# Side-chain swaps in a minibinder against an SGNH domain-containing protein

The target was an SGNH domain-containing protein from Caenorhabditis tropicalis.

Target sequence: MKNSMDGSKLQAQRQNLISQIDELVEERNSHLSRIDEFSEAKVFDLHWFSLNGALKFVRKIQKAMENSSKRFSQRQEVTLITGWNNRIPWNTSIKTTLLDIYGDAIRVAENNPGRLIWSFEKKWTYADHLF

Starting minibinder: MKIKSLEIDEEENSLILKLVEGDYEVLYKVRPGSGYYYMSLEARDKDGNILERTSPKKYYPEDEDYDLDDLVVKMLEDVAEIMDKVKSKS

A model of the two together, with the target as the first chain:
Amino acid sequence: MKNSMDGSKLQAQRQNLISQIDELVEERNSHLSRIDEFSEAKVFDLHWFSLNGALKFVRKIQKAMENSSKRFSQRQEVTLITGWNNRIPWNTSIKTTLLDIYGDAIRVAENNPGRLIWSFEKKWTYADHLF
Amino acid sequence: MKIKSLEIDEEENSLILKLVEGDYEVLYKVRPGSGYYYMSLEARDKDGNILERTSPKKYYPEDEDYDLDDLVVKMLEDVAEIMDKVKSKS
């Protein structure tokens, strides 16, 4: 019987540290752009998130943008940094997973493979058609 | 172990973690490279004196989809190693 209790303790320690890192990365992103501001294009850096942390944060962005789509003055775009954009080759599950889930609304930036552009359409109302 | 702070140095493309372990503070720096990560550590006492420092070393993940979980495993190993050195000198 090989150290099953030690393995469980190590796994809990790993999960705790990953959770702490995800919280700090999310806090840093809150200072880069505000999720609830709709006057400017938004930029978030997902590079140092865990996959689960990145997906959770992206769902927060989605919810905020969808809840506010009637208030957009025009189509909104969110830039997601998923990796370093130059000659450092790496495989990141964050980029591939986001493209798989949101492929209709997310595209790779034309001149930067480390950036995703996420588009949100304005939701039209009757009042919008009067003017 | 607790993470006191996280910084991202965009010029060097590095993650810098300040970890607290008892009366010690460990600065853990990670910089991505092509197929590997450079990792270095610096242990300090509560007064800020440097007790032990490593040279940057390369870590080569076994899999191309290296993620934060793999990094945390390596970080735990590196912290344990440097803390063993620090404690053996006291």
């Amino acid at each position: 019987m090989k150290n099953s209790m030690d393995g469980s303790k190590l796994q809990a320690q790993r999960q705790n540290l990953i959770s702490q890192i995800d919280e700090l990365v999310e806090e840093r992103n809150s200072h880069l752009s505000r999720i609830d501001e709709f006057s400017e294009a938004k930029v978030f850096d997902l590079h140092w998130f865990s996959l689960n942390g990145a997906l959770k944060f992206v769902r927060k962005i989605q919810k905020a943008m969808e809840n506010s789509s009637k208030r957009f003055s025009q189509r909104q775009e969110v830039t997601l940094i998923t990796g370093w954009n130059n000659r450092i080759p790496w495989n990141t599950s964050i980029k591939t997973t986001l493209l798989d889930i949101y492929g209709d609304a997310i595209r790779v930036a034309e001149n930067n493979p480390g950036r995703l552009i996420w588009s949100f359409e304005k939701k039209w109302t009757y009042a919008d058609h009067l003017f | 172990m607790k993470i006191k702070s996280l910084e991202i140095d965009e010029e060097e493309n590095s993650l810098i973690l300040k970890l607290v372990e008892g009366d010690y503070e460990v600065l853990y720096k990670v910089r991505p490279g092509s197929g590997y990560y450079y990792m270095s550590l610096e242990a300090r006492d509560k007064d800020g004196n440097i007790l032990e420092r490593t040279s940057p070393k390369k870590y080569y993940p076994e899999d191309e989809d290296y993620d934060l979980d793999d990094l945390v495993v390596k970080m735990l190993e590196d912290v344990a190693e440097i803390m063993d050195k620090v404690k053996s000198k006291s």

Every structure and binding outcome described here was predicted by computation rather than measured.

## Trial 1

L15->M/P32->K was predicted to improve binding over the starting design. In the binder's second strand, methionine lay against target W48 as leucine had. In the third strand, lysine kept proline's contact with W48, while also resting on target H47 and hydrogen-bonding to its backbone. A long chain with a donor at its tip plausibly suited this aromatic loop, although neither swap was tested alone. Both were carried forward in what became the current lead.

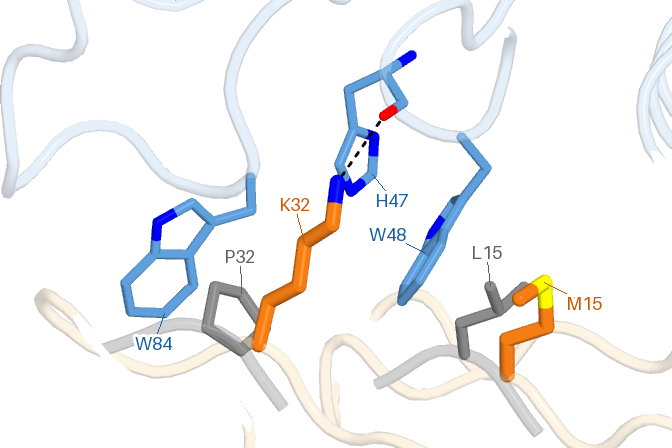
P32->K and L15->M near target H47, W48 and W84, with old side chains gray, new ones orange and target residues blue. These views use one predicted model apiece and draw its polar contacts as dashes; only those that persist from model to model count as bonds in the text.

## Trial 2

What was modeled in this case was I8->K/V73->I/D84->H, and it appeared to impair binding. Position 8, in the binder's first strand, exchanged packing against target R28 and W48 for a salt bridge to target D45. The pose shifted, and binder K32 lost its hydrogen bond. In the binder's helix, I73 met target R14 more fully, while position 84 made no lasting contact. The new charge pair may have been poor compensation for the lost packing.

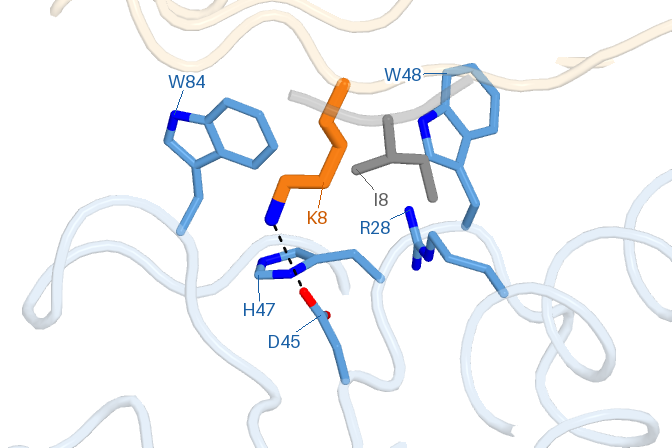
I8->K with target R28, D45, H47, W48 and W84.

## Trial 3

The I8->V/Y66->M variant probably bound about as well as the current lead, according to the prediction. Valine, smaller than isoleucine but also branched and nonpolar, preserved the contacts with target R28 and W48, which may explain the tolerance. Binder loop position 66 had no persistent contact with either side chain. Neither swap was kept.

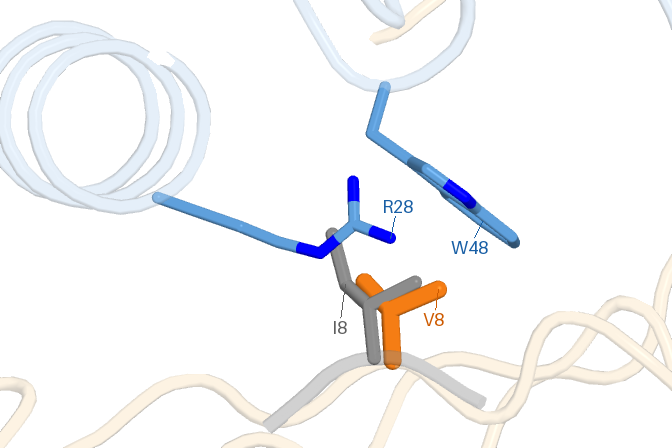
I8->V beside target R28 and W48.

## Trial 4

Once S5->I/Y66->F/M75->Q was made, the binder was expected to grip the target far more loosely than the current lead did. Strand position 5 and loop position 66 made no regular target contact before or after, and helix position 75 only grazed target L17. Elsewhere, binder L17 lost its contact with target I21, and binder D69 settled against target R14. These small changes did not explain so large a decline.

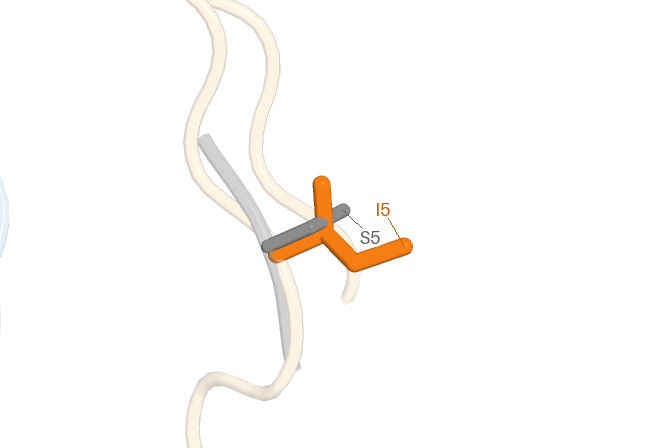
S5->I, with no target residue close enough to be drawn.

## Trial 5

I8->F/D65->E/L68->P was predicted to weaken binding greatly. Binder F8 added target V25 to the R28 and W48 contacts, and E65, in a binder loop, gained hydrogen bonds to target S93. In the binder's helix, however, L68 had nestled against target I21, F49 and S50, whereas proline reached only I18 and S50. Proline is short and can disturb a helix, making it a reasonable suspect, though its effect was not isolated.

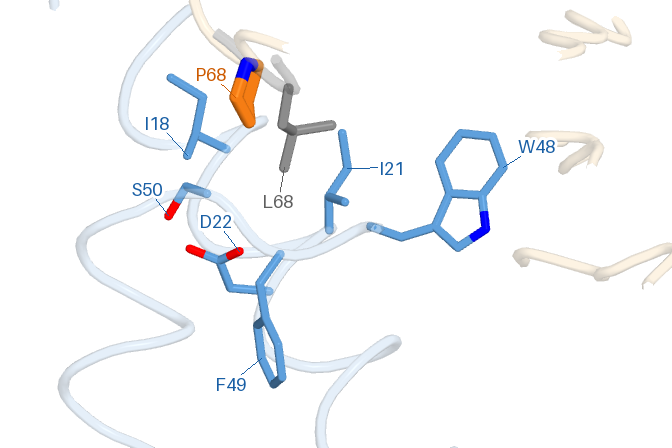
L68->P among target I18, I21, D22, W48, F49 and S50.

## Trial 6

The model in this case carried I3->V/Y66->S, which appeared to leave binding unaffected. In the binder's first strand, valine retained the backbone hydrogen bond to target Q20 and the packing on Q20 and L24, but gave up isoleucine's contacts with target L17 and I21. Binder S66 just brushed target W90. A smaller nonpolar residue seemed sufficient at position 3, but the current lead stayed unchanged.

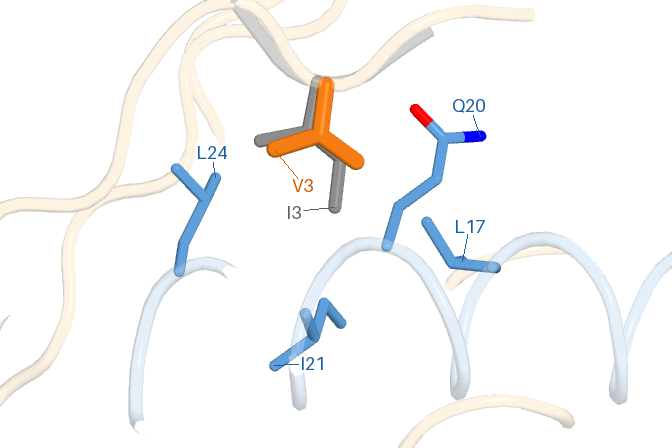
I3->V beside target L17, Q20, I21 and L24.

## Trial 7

The N13->V/L19->V variant probably bound worse, as modeled. Both swaps lay in the binder's second strand. N13 had hydrogen-bonded to target H47 and leaned on target W84, and valine, lacking a polar side chain, kept only the W84 contact. Position 19 lost a faint contact with target L17, and binder M1 lost its backbone bond to target Q20. The missing bond to H47 was one plausible cost.

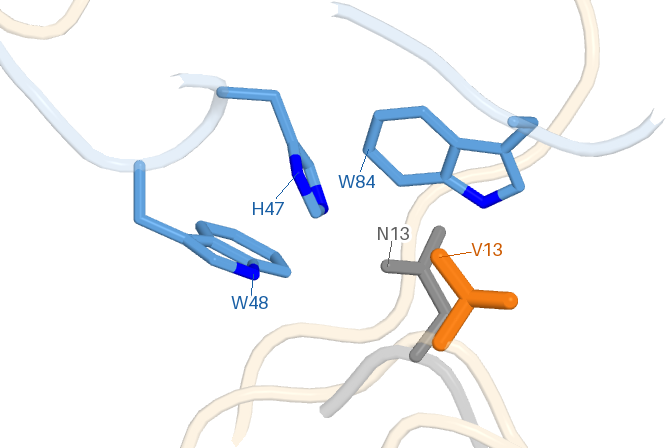
N13->V near target H47, W48 and W84.

## Trial 8

With L6->F/L17->V in place, the binder was expected to hold the target more loosely than the current lead did. In the first strand, binder F6 extended leucine's contact with target L24 to include V25. In the second, shortening binder L17 to valine removed its contact with target I21. Leaving that hydrophobic helix residue less covered may have outweighed the gain, or the ring may have fitted poorly.

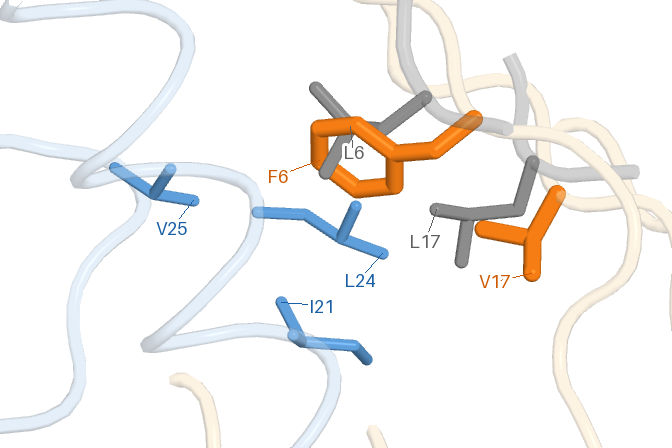
L6->F and L17->V facing target I21, L24 and V25.

## Trial 9

I3->F/E64->N/Y66->W had no appreciable effect on predicted binding. Binder F3 kept the backbone bond to target Q20 and the contacts with target L17, Q20 and I21, losing L24. Loop position 64 still only skimmed target W90. The large W66 reached target W48 and W90 and hydrogen-bonded to the backbone of target F49, but binder L68 lost its contact with F49. Gains and losses may have canceled, and the swaps were dropped.

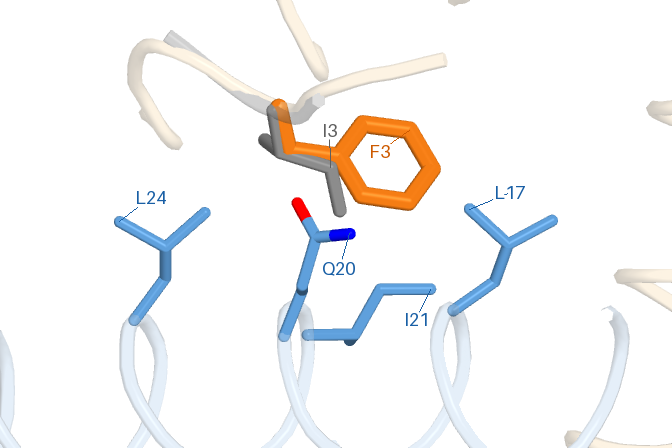
I3->F with target L17, Q20, I21 and L24.

## Trial 10

Modeled next was E10->A/V73->T, and binding appeared essentially unchanged. Binder loop residue E10 had sat close to the like-charged target D45. Alanine removed that pairing but made only glancing contact with target R28 and W84. Helix position 73 remained marginal to target R14. Relieving a possible repulsion brought no evident benefit in this combination, and neither swap was retained.

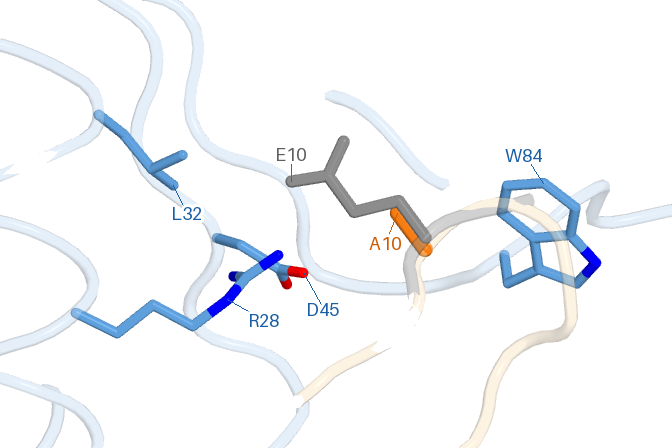
E10->A near target R28, L32, D45 and W84.

## Trial 11

The I3->S/L17->F variant was predicted to bind far worse. Binder S3 formed a hydrogen bond to target Q20, but all of isoleucine's packing against target L17, Q20, I21 and L24 disappeared. Binder F17 kept target I21 and added target L17, while binder M1 and N13 lost their hydrogen bonds. Since valine and phenylalanine had been tolerated at position 3, a small polar residue probably suited this largely hydrophobic surface poorly, though the ring at 17 may have contributed.

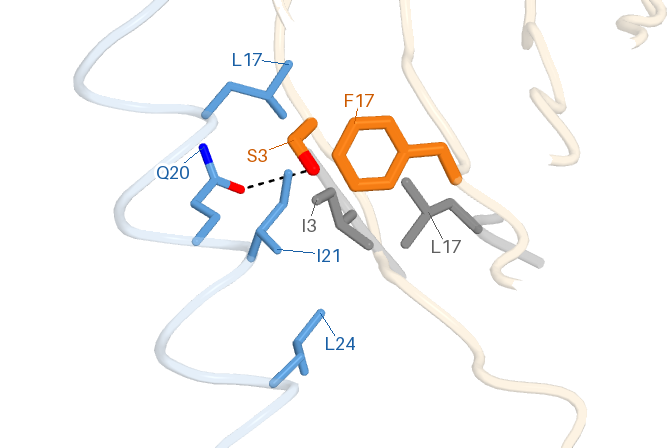
I3->S and L17->F facing target L17, Q20, I21 and L24.

## Trial 12

Once I3->V/L6->I/L17->I was made, the binder was expected to grip the target more tightly than the current lead did. Binder V3 kept the backbone bond to target Q20 and lay against Q20, I21 and L24. Binder I6 covered target V25 as well as L24, and I17, unlike the earlier valine, still reached target I21. Binder M1 lost its bond to Q20.

All the new residues were beta-branched, a shape that favors strands, so they may have steadied the sheet against the target helix. No swap could be credited individually. The variant became the current lead, with M15 and K32 retained.

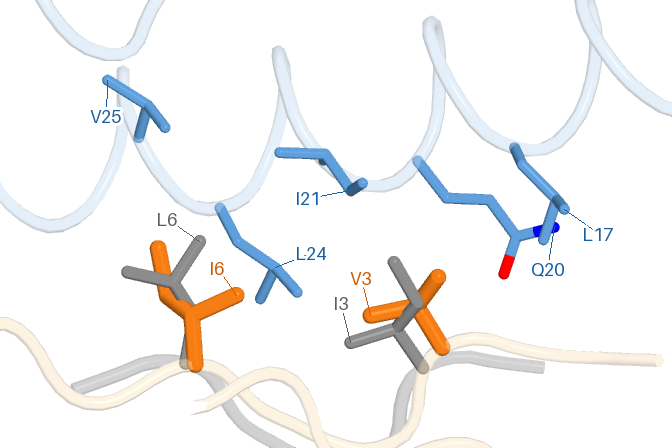
I3->V and L6->I along target L17, Q20, I21, L24 and V25.

## Trial 13

N13->I/L68->M weakened predicted binding. Binder I13 lost asparagine's bond to target H47 and its contact with W84, only grazing target W48 and N85. Binder M68 touched target W48 and F49, whereas leucine had spanned target I18, I21, F49 and S50. Either loss could have mattered, and both echoed earlier trials in which these positions were changed.

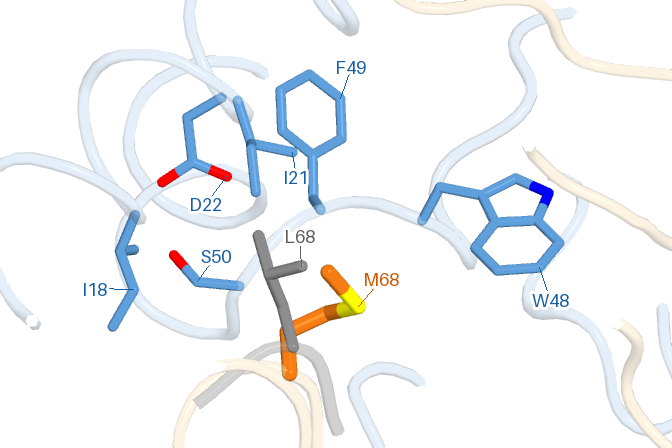
L68->M among target I18, I21, D22, W48, F49 and S50.

## Trial 14

Here the model contained G33->K/S34->P/E77->K, which appeared to leave binding about the same. At the end of the binder's third strand, K33 lost glycine's backbone hydrogen bond to target W90. Next to it, P34 rested on target I88 and W90, where serine had only brushed R87, so new packing may have offset the lost bond. Helix position 77 made no sustained contact. None of the swaps was adopted.

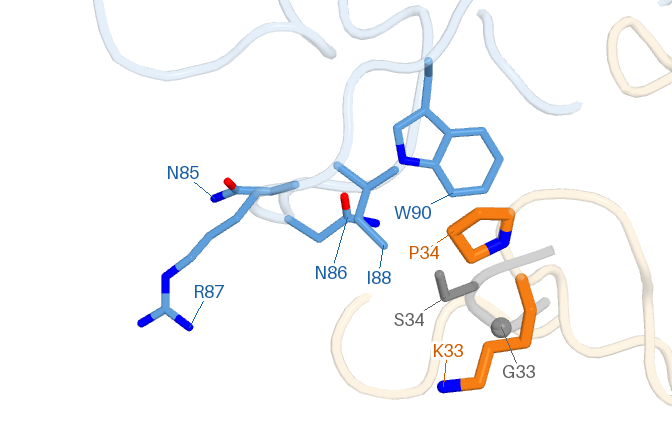
S34->P and G33->K beside target N85, N86, R87, I88 and W90.

## Trial 15

The D65->E/Y66->F variant probably bound about equally well in the model. Binder D65 had hydrogen-bonded to target T92 and S93, while the longer glutamate bonded only to T92 and also lay against it. Binder F66 added target W48 to tyrosine's contact with W90. This loop seemed to accommodate conservative swaps without profiting, and the current lead stood.

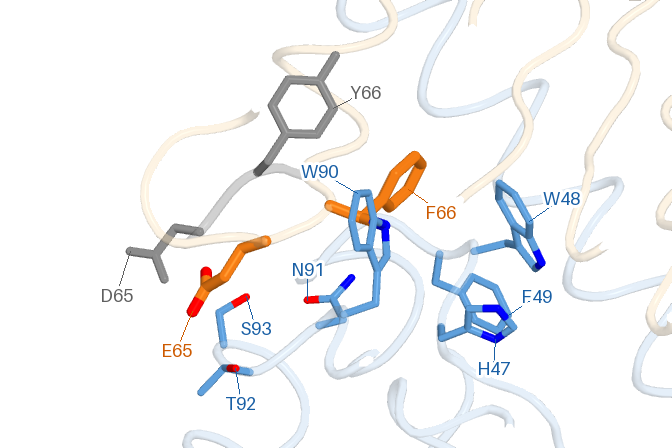
D65->E and Y66->F near target W48, W90, T92 and S93, with the old binder laid onto the new pose.

## Trial 16

After K32->P/L76->A, the binder was expected to grip more loosely than the current lead did. Restoring proline removed the bond to the target H47 backbone and the packing on H47 and W48, leaving contacts with target W84 and W90. In the binder's helix, alanine no longer reached target Q13, R14 and L17 as leucine had. The result was consistent with a need for longer side chains, without showing which position mattered more.

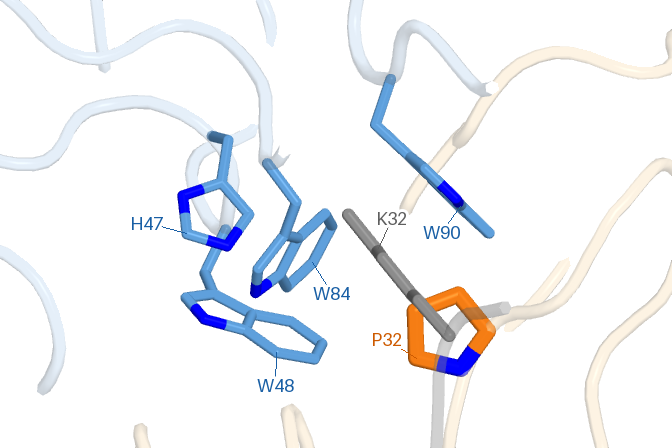
K32->P with target H47, W48, W84 and W90.

## Trial 17

Y66->F/L76->I made no real difference to predicted binding. Binder I76 preserved leucine's contacts with target Q13, R14 and L17, suggesting that nonpolar bulk counted for more than the branching pattern. Binder F66 lost tyrosine's contact with target W90 at no apparent cost. The swaps were not carried forward.

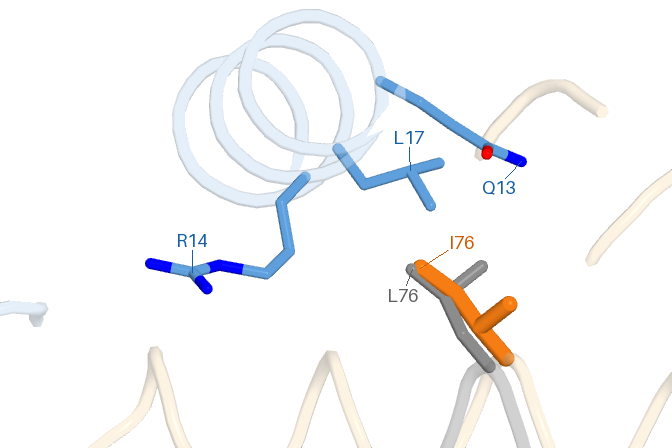
L76->I against target Q13, R14 and L17.

## Trial 18

What was modeled in this case was G33->K/R53->E/L76->I, and it appeared to leave binding unaffected. Binder I76 again covered target Q13, R14 and L17, this time adding L10. Binder K33 forfeited the backbone bond to target W90, and the charge reversal at 53, in the fifth strand, involved no stable target contact. The W90 bond again seemed dispensable, and the current lead was kept.

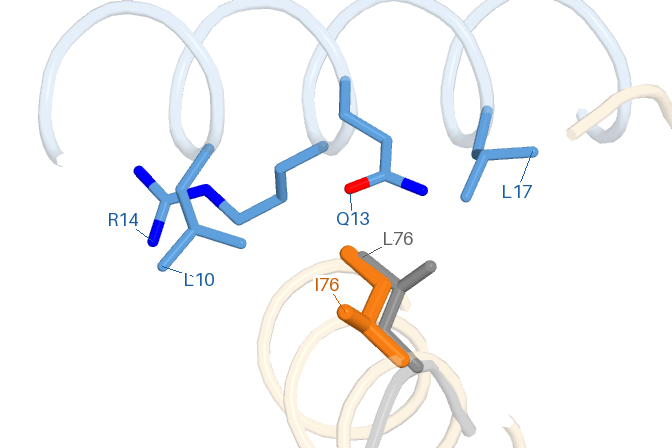
L76->I against target L10, Q13, R14 and L17.

## The resulting design

The best design came from trial 12 and carried I3->V/L6->I/L15->M/L17->I/P32->K. It was predicted to bind better than the starting design, with a confidently modeled interface.

Final sequence: MKVKSIEIDEEENSMIIKLVEGDYEVLYKVRKGSGYYYMSLEARDKDGNILERTSPKKYYPEDEDYDLDDLVVKMLEDVAEIMDKVKSKS

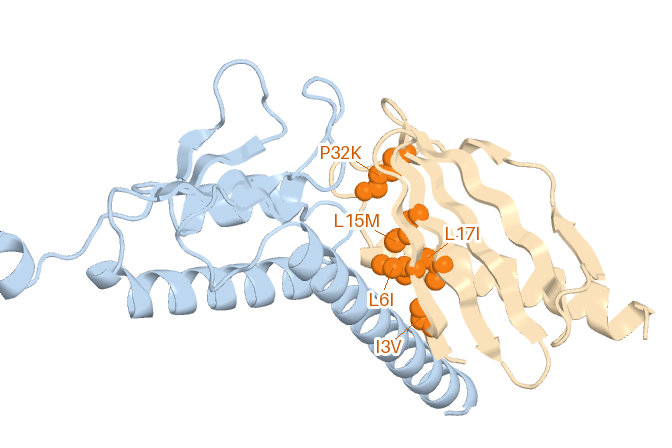
The whole final complex, with the target pale blue, the binder pale orange and side chains that differ from the start as orange spheres.

## What the predictions favored

Along the target helix from Q13 to R28, the predictions favored nonpolar coverage. Binder V3, I6 and I17 together covered target Q20, I21, L24 and V25, with a backbone bond from V3 to Q20. Binder L68 bridged target I18 and I21 to F49 and S50, V72 lay against target R14, L17 and I18, and either leucine or isoleucine served at 76.

Around target H47 and W48, the favored designs combined packing with hydrogen bonds: isoleucine or valine at binder position 8, methionine at 15, asparagine at 13 and lysine at 32. Binder positions 33, 34 and 64 to 66, toward target W90, accepted changes without a predicted gain.

The choices to avoid, each seen only alongside other swaps, were serine at binder position 3, lysine at 8, nonpolar replacements for N13, valine or phenylalanine at 17, proline or methionine at 68, and the pairing of proline at 32 with alanine at 76. Overall, the predictions favored keeping close hydrophobic packing and the bonds to target H47 over adding bulk or a new salt bridge.